# Minibinder mutations against a DUF4440 domain-containing protein

The target is a DUF4440 domain-containing protein from Actinoplanes.

Target sequence: MQHEVAAAFEAYEKALISNDVEAILGFFAAGAVRYGLADQQVGLEEQRRWRLAQPPLPPGRFLRDTIISPYGDQVVVVNTRFGYPGRDVLGRQSQTWVRLPEGWRIVAAHVSEPLP

Starting binder: MELSEEEKKELEAFREWAKEVAKKAKKLGIDAEVTAEAVIKDGKKYVKINSDLPEKFAGYMGPGGFLYADYPIQSQ

Predicted starting complex, target first:
């Protein structure tokens, strides 16, 4: 269970780095809600439109302090911090993964940065 | 400036990234030049990104300011 979500999360991060929009969307449930730093999407079509408009992430993205927390055998929460060399502030990612018939999927995602 | 082979690979990764940024902008109807060059600041090597992308496009890119950051060369 935790190992399945850990593997899925790793694959999701690789899809983000490669900017493979359809691969990224494949990790989300059909009705998933995502709140980004300056953006939000309700459902996959809004997310697709937004991601197609975004440039790829720059090289050097790293993760720190990843915490994978199961709540029963159907829900796992993943929290992590992300950064880039040369930037002092780390972003934060929170994802709720749910076991669905098609596999583990993100149903809710949130990205934030601490305020100055 | 002299770069090691590892440093050159690192710079090239940013050059490829810059090309992808410009390509994405062009799909959105924005003609922009995005380039990367190695520079020295206080004796350390950095990748500097140069761009004429519109501010609203650059500011729309998530954790803000990717196009205006200096990226330390990690392999130096």
């Amino acid at each position: 269970m935790q190992h399945e979500v850990a593997a899925a999360f790793e694959a999701y991060e690789k899809a983000l780095i490669s900017n493979d929009v359809e691969a990224i969307l494949g990790f989300f449930a059909a009705g998933a809600v995502r709140y980004g730093l300056a953006d939000q999407q309700v459902g996959l079509e809004e997310q697709r439109r937004w991601r197609l408009a975004q440039p790829p992430l720059p090289p050097g993205r790293f993760l720190r302090d990843t915490i994978i927390s199961p709540y029963g055998d159907q829900v796992v929460v993943v929290n992590t911090r992300f950064g880039y060399p040369g930037r002092d502030v780390l972003g934060r990612q929170s994802q709720t993964w749910v076991r669905l018939p098609e596999g583990w999927r993100i149903v809710a995602a949130h990205v934030s940065e601490p305020l100055p | 400036m002299e770069l090691s082979e590892e440093e050159k690979k690192e710079l090239e990764a940013f050059r490829e990234w810059a090309k992808e940024v410009a390509k994405k902008a062009k799909k959105l109807g924005i003609d922009a030049e995005v380039t990367a060059e190695a520079v020295i600041k206080d004796g350390k090597k950095y990748v500097k990104i140069n761009s004429d992308l519109p501010e609203k496009f650059a500011g729309y890119m998530g954790p803000g300011g990717f196009l205006y950051a200096d990226y330390p060369i990690q392999s130096q």

All structures and binding effects here are computed, not measured.

## Round 1: Glu20Ile/Gly64Asn

One would expect the Glu20Ile/Gly64Asn binder to bind more weakly than the baseline, the best design so far. Glu20, in the binder's first helix, packs against target Pro56, while the backbone of Gly64, in its second, hydrogen-bonds to target Arg87. The variant has no reliable pose, so the cause is unclear.

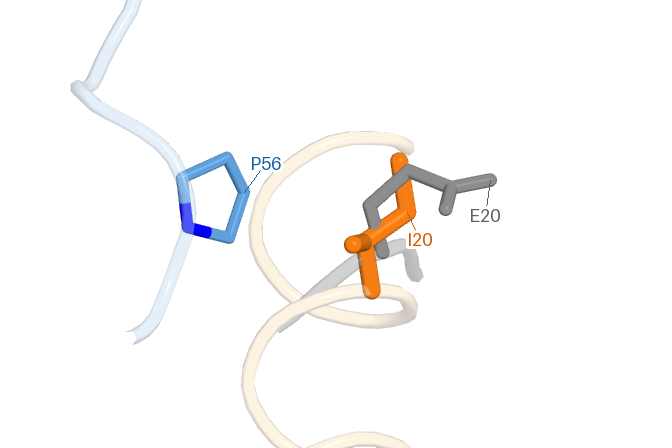
Glu20Ile near target Pro56, with the old side chain gray, the new one orange and target residues blue. In every panel, a dashed line is a polar contact in that particular model; the description keeps to bonds found in a majority of the models.

## Round 2: Phe14Leu/Pro63Ser

Given Phe14Leu/Pro63Ser, the variant is expected to fall short of the baseline. First-helix Leu14 keeps phenylalanine's contact with target Pro59, but second-helix Ser63 gives up proline's packing on target Leu37 and only grazes Arg87. Contacts with target Ala53, Pro58 and Gly86 also drop away, suggesting a looser fit.

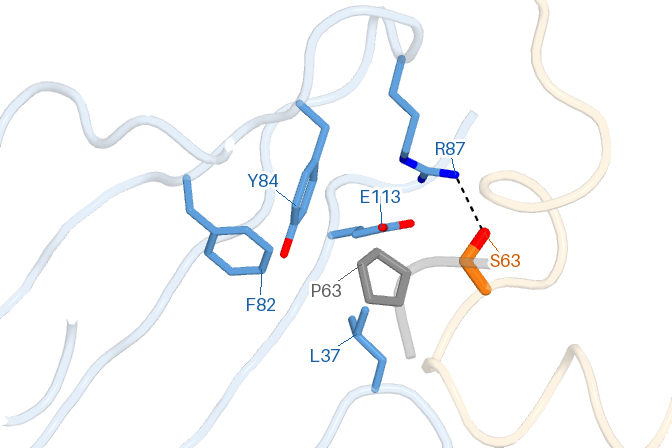
Pro63Ser with target Leu37, Tyr84 and Arg87.

## Round 3: Phe14His/Leu28Tyr

The Phe14His/Leu28Tyr variant is predicted to engage the target far less strongly than the baseline. Phe14 and Leu28 offer nonpolar surfaces to target Pro59 and Ala53 from opposite ends of the first helix. Histidine's polarity or tyrosine's bulk may fit poorly, but no dependable pose emerges.

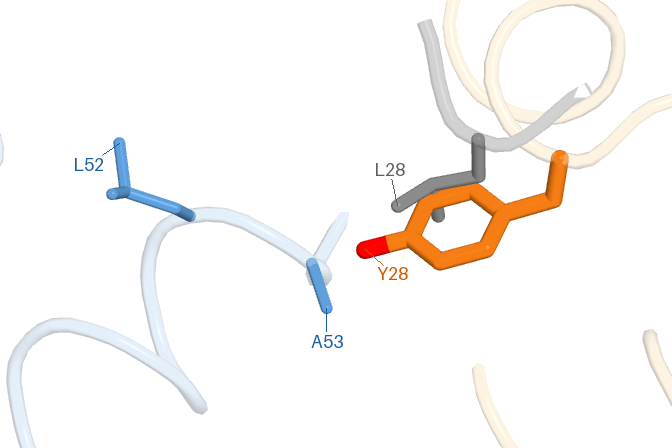
Leu28Tyr beside target Leu52 and Ala53.

## Round 4: Lys24Arg/Pro63Ala

For Lys24Arg/Pro63Ala, the computed verdict against the baseline is worse. First-helix Arg24 retains lysine's hydrogen bonds to the backbone of target Arg51, Leu52 and Gln54, while trading packing on Leu52 for Ala53. Ala63 loses target Leu37, plausibly the larger cost.

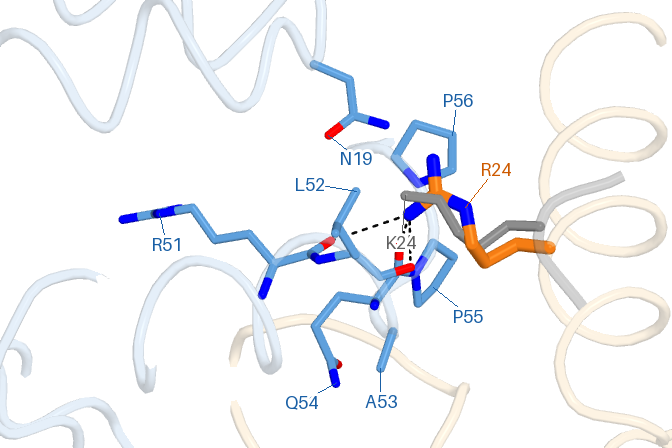
Lys24Arg with target Arg51, Leu52, Ala53 and Gln54.

## Round 5: Val47Ile/Gly59Glu/Gly65Glu

In the Val47Ile/Gly59Glu/Gly65Glu variant, the predicted interaction is about preserved. Binder positions 47 and 59 make no steady target contact before or after. In the binder's loop, Glu65 turns a glancing contact with target Arg87 into a salt bridge, but repulsion from nearby target Glu113 may cancel the gain. The baseline stays.

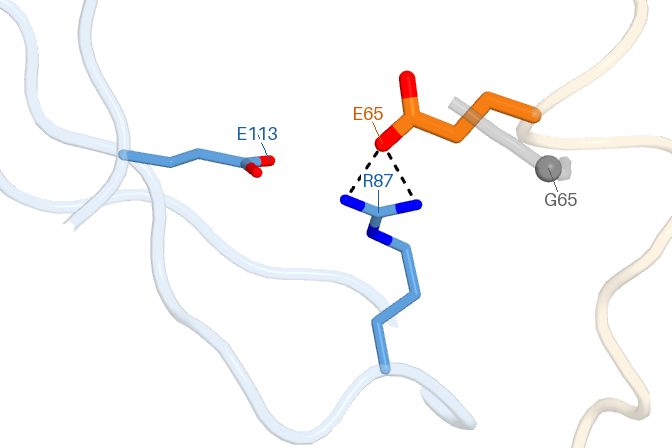
Gly65Glu with target Arg87 and Glu113.

## Round 6: Val21Ile/Pro63Ala

One would expect Val21Ile/Pro63Ala to bind more weakly than the baseline. First-helix Ile21 rests on target Pro55 as valine does, while Ala63 again loses target Leu37. The pattern hints that a small side chain serves position 63 poorly, though it is never tested alone.

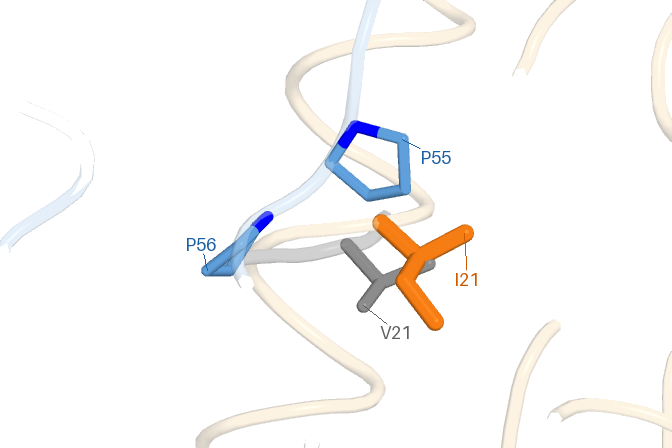
Val21Ile beside target Pro55 and Pro56.

## Round 7: Phe66Arg/Tyr71Leu

Given Phe66Arg/Tyr71Leu, binding is expected to fall far below the baseline's. In the binder's loop, Phe66 covers target Leu57, Pro58 and Tyr84, and Tyr71 also meets Pro58. The variant cannot be placed with confidence, perhaps because it removes both rings and brings a charge to a nonpolar patch.

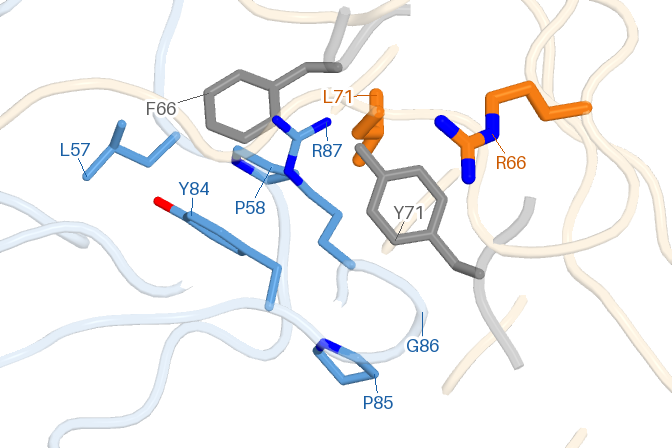
Phe66Arg/Tyr71Leu laid onto the earlier pose, near target Leu57, Pro58 and Tyr84.

## Round 8: Pro63Gln/Phe66Val

The Pro63Gln/Phe66Val variant is predicted to engage the target more strongly than the baseline. Gln63 leaves target Leu37 to pack on Pro55 and hydrogen-bond to the Pro56 backbone, a reach that alanine and serine lack. Val66 keeps target Pro58 and Tyr84 but releases Leu57.

The pose shifts, adding binder loop contacts with target Gly86 and Arg87 while shedding a few along the first helix. Evidently neither the Leu37 contact nor a ring at binder position 66 is essential. Both mutations enter the baseline.

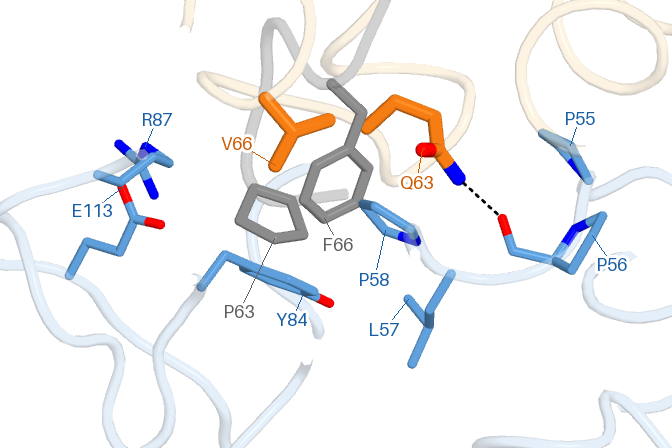
Pro63Gln/Phe66Val with target Pro55, Pro56, Pro58 and Tyr84.

## Round 9: Glu20Phe/Tyr60Met

For Glu20Phe/Tyr60Met, the computed verdict against the new baseline is far worse, with no reliable pose. Glu20 lies against target Pro56, whereas second-helix Tyr60 only brushes target Ala38, Trp50 and Gln54. As in round 1, a hydrophobic replacement at position 20 may be unwelcome.

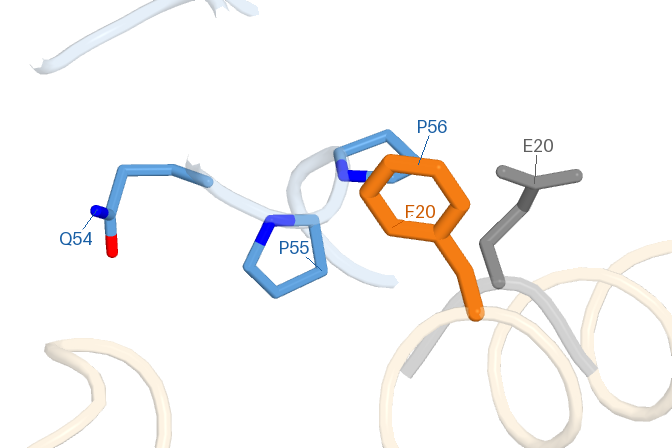
Glu20Phe near target Gln54, Pro55 and Pro56.

## Round 10: Phe14Ala/Asp70Ser

In the Phe14Ala/Asp70Ser variant, the predicted interaction is greatly weakened and the pose uncertain. Loop residue Asp70 hardly reaches target Gly86, so the likelier cause is alanine's inability to cover target Pro59 as Phe14 does.

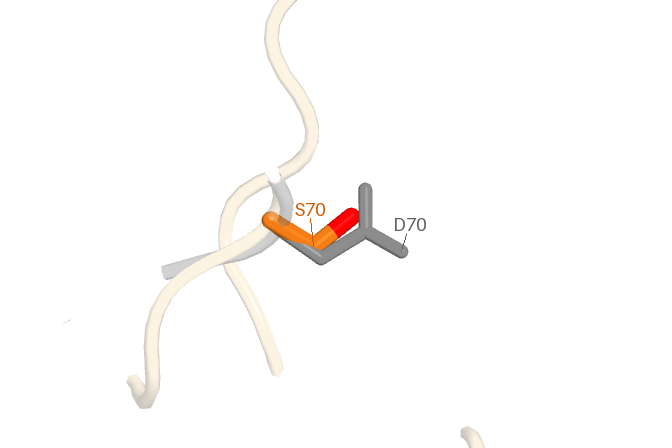
Asp70Ser laid onto the earlier pose, with no target residue close enough to draw.

## Round 11: Lys24Tyr/Asp70Ala

One would expect Lys24Tyr/Asp70Ala to bind far more weakly than the baseline. Tyr24 extends lysine's hydrogen bonding from the backbone of target Leu52 to Ala53 and Gln54, and Ala70 stays peripheral. However, the pose shifts: Gln63 loses target Pro55 and Pro56, and Gly65 its bond to target Arg87. The local gain seems to cost the wider fit.

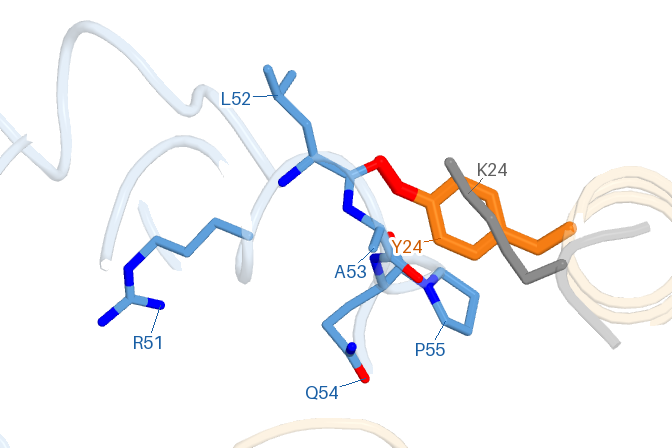
Lys24Tyr with target Leu52, Ala53, Gln54 and Pro55.

## Round 12: Ala13Leu/Gly59Glu

Given Ala13Leu/Gly59Glu, the variant is expected to surpass the baseline. The mutated residues' contacts do not explain why: first-helix Leu13 touches target Pro59 less than alanine does, and second-helix Glu59, like glycine, only skims target Ala38. Binder Tyr60 gains a backbone hydrogen bond to target Trp50. Both new residues favor helices, which may help, and both carry forward.

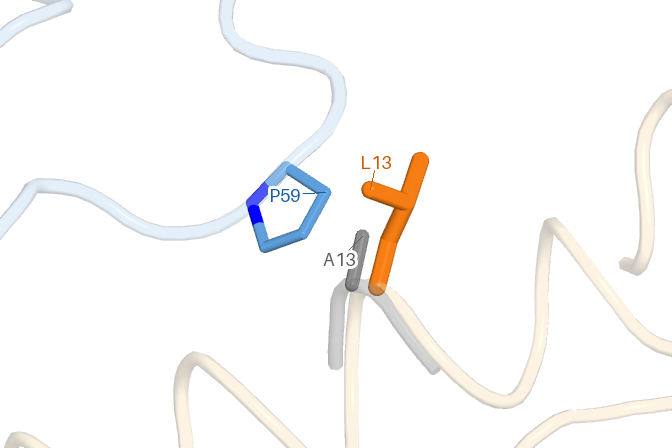
Ala13Leu beside target Pro59.

## Round 13: Phe14Leu/Glu20Phe/Asp70Gln

The Phe14Leu/Glu20Phe/Asp70Gln variant is predicted to engage the target much less strongly than the baseline, and has no trustworthy pose. It alters the residues packing against target Pro59 and Pro56, plus a marginal neighbor of Gly86. Suspicion returns to Glu20Phe, though all three positions have appeared in earlier setbacks.

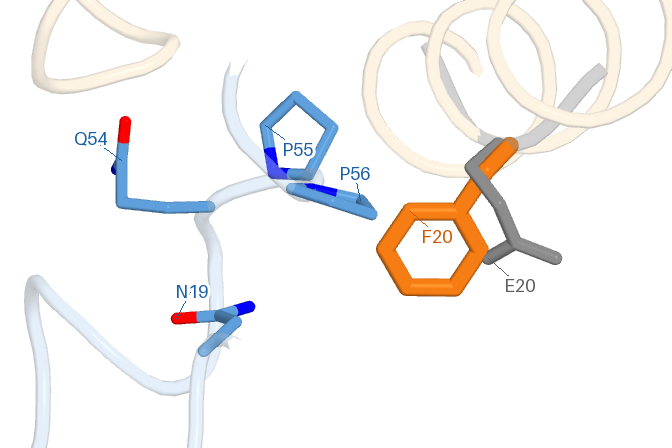
Glu20Phe laid onto the earlier pose, near target Gln54, Pro55 and Pro56.

## Round 14: Ala32Ile/Gly65Glu/Leu67Asp

For Ala32Ile/Gly65Glu/Leu67Asp, the computed verdict against the baseline is better. In a shifted pose, the backbone hydrogen bond to target Arg87 passes from binder position 65 to Asp67, where leucine has no steady contact. Glu65 now grazes target Leu37, and position 32 stays off the interface.

Binder Leu13 and Trp17 gain contacts with target Pro59, Pro56 and Leu57, while Val21 and Lys24 lose some. An acidic loop plausibly suits the positive Arg87. All three mutations join the baseline.

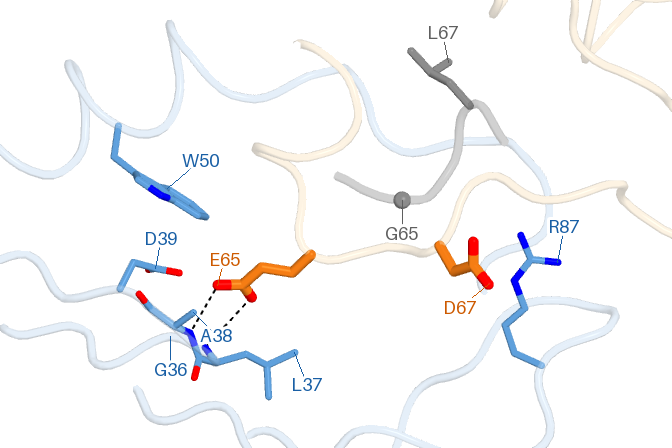
Gly65Glu/Leu67Asp near target Leu37 and Arg87, with the old binder laid onto the new pose.

## Round 15: Val66Ile/Tyr68Ile

In the Val66Ile/Tyr68Ile variant, the predicted interaction is strengthened. Ile66 trades target Tyr84 for Pro55 while keeping Pro58, so its extra carbon may help it span the two prolines. Ile68, like tyrosine, only brushes target Arg87. Binder Asp67 now packs and forms a salt bridge with that arginine, and Gln63 hydrogen-bonds to the backbone of target Ala53. This becomes the baseline.

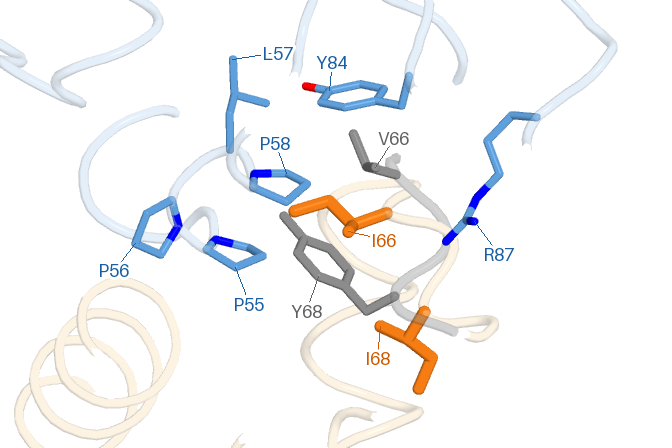
Val66Ile/Tyr68Ile with target Pro55, Pro58, Tyr84 and Arg87.

## Round 16: Gly64Lys/Ile68Arg/Tyr71Trp

One would expect Gly64Lys/Ile68Arg/Tyr71Trp to bind far more weakly than the baseline. Lys64 loses glycine's backbone bond to target Gln54 and, like Arg68, brings positive charge near target Arg87, where repulsion is likely. Trp71 keeps target Pro58 but swaps Arg87 for Tyr84. Binder Lys24, Tyr60 and Gln63 each lose a contact too.

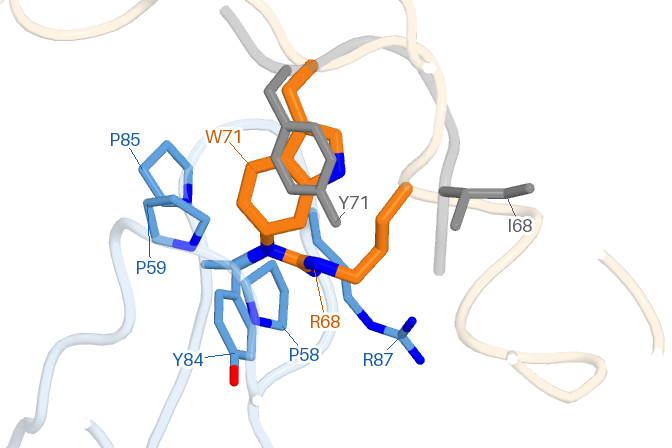
Ile68Arg/Tyr71Trp with target Pro58, Tyr84 and Arg87.

## Round 17: Ile49Leu/Gln63Met

Given Ile49Leu/Gln63Met, the variant is expected to roughly equal the baseline, which stays. Position 49, on a binder strand, remains without steady target contact. Met63 exchanges glutamine's hydrogen bond to target Ala53 for light contacts with Trp50, Ala53 and Pro55, so that bond appears dispensable.

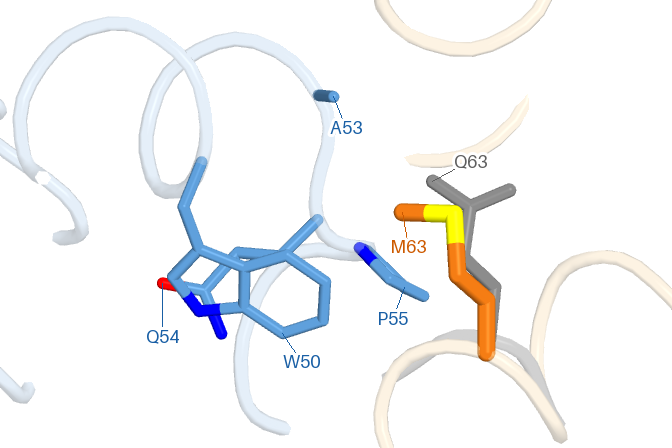
Gln63Met with target Trp50, Ala53 and Pro55.

## What the target wants

The best design comes from round 15. It has a confidently modelled interface and is predicted to bind far better than the start.

Final binder: MELSEEEKKELELFREWAKEVAKKAKKLGIDIEVTAEAVIKDGKKYVKINSDLPEKFAEYMGQGEIDIADYPIQSQ

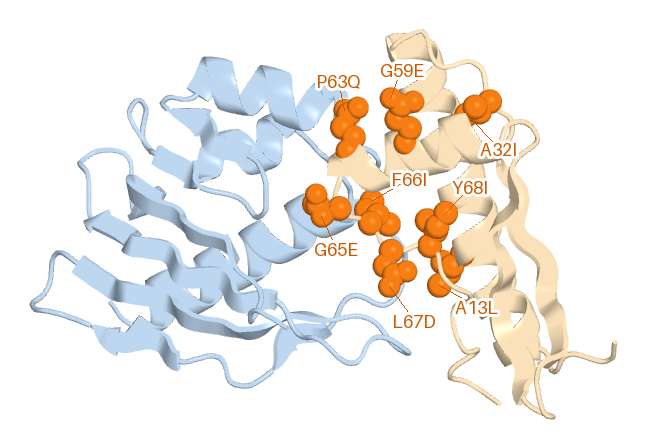
The final complex, with the target pale blue, the binder pale orange and side chains that differ from the start as orange spheres.

The predictions favor nonpolar cover for the target's proline-rich loop: binder Leu13 and Phe14 on Pro59, Val21 on Pro56, Met61 on Pro55, Ile66 on Pro55 and Pro58, and Tyr71 on Pro58. Binder Trp17, never mutated, spans target Pro56 to Pro59 and hydrogen-bonds to the backbone there.

Where the target's helix ends, its backbone from Arg51 to Gln54 takes hydrogen bonds from binder Lys24, Tyr60, Gln63 and Gly64. Position 63 appears to accept a long, uncharged side chain, polar or not. Target Arg87 favors an acidic partner, binder Asp67, supported by backbone bonds from Ala69 and Asp70, while binder Pro72 and Gln74 rest on target Pro85.

The predictions disfavor positive charge near target Arg87 or at binder position 66, small side chains at 63, hydrophobic replacements for Glu20, and replacing Phe14 or Lys24. Because every round combines mutations, these single-position preferences remain inferences.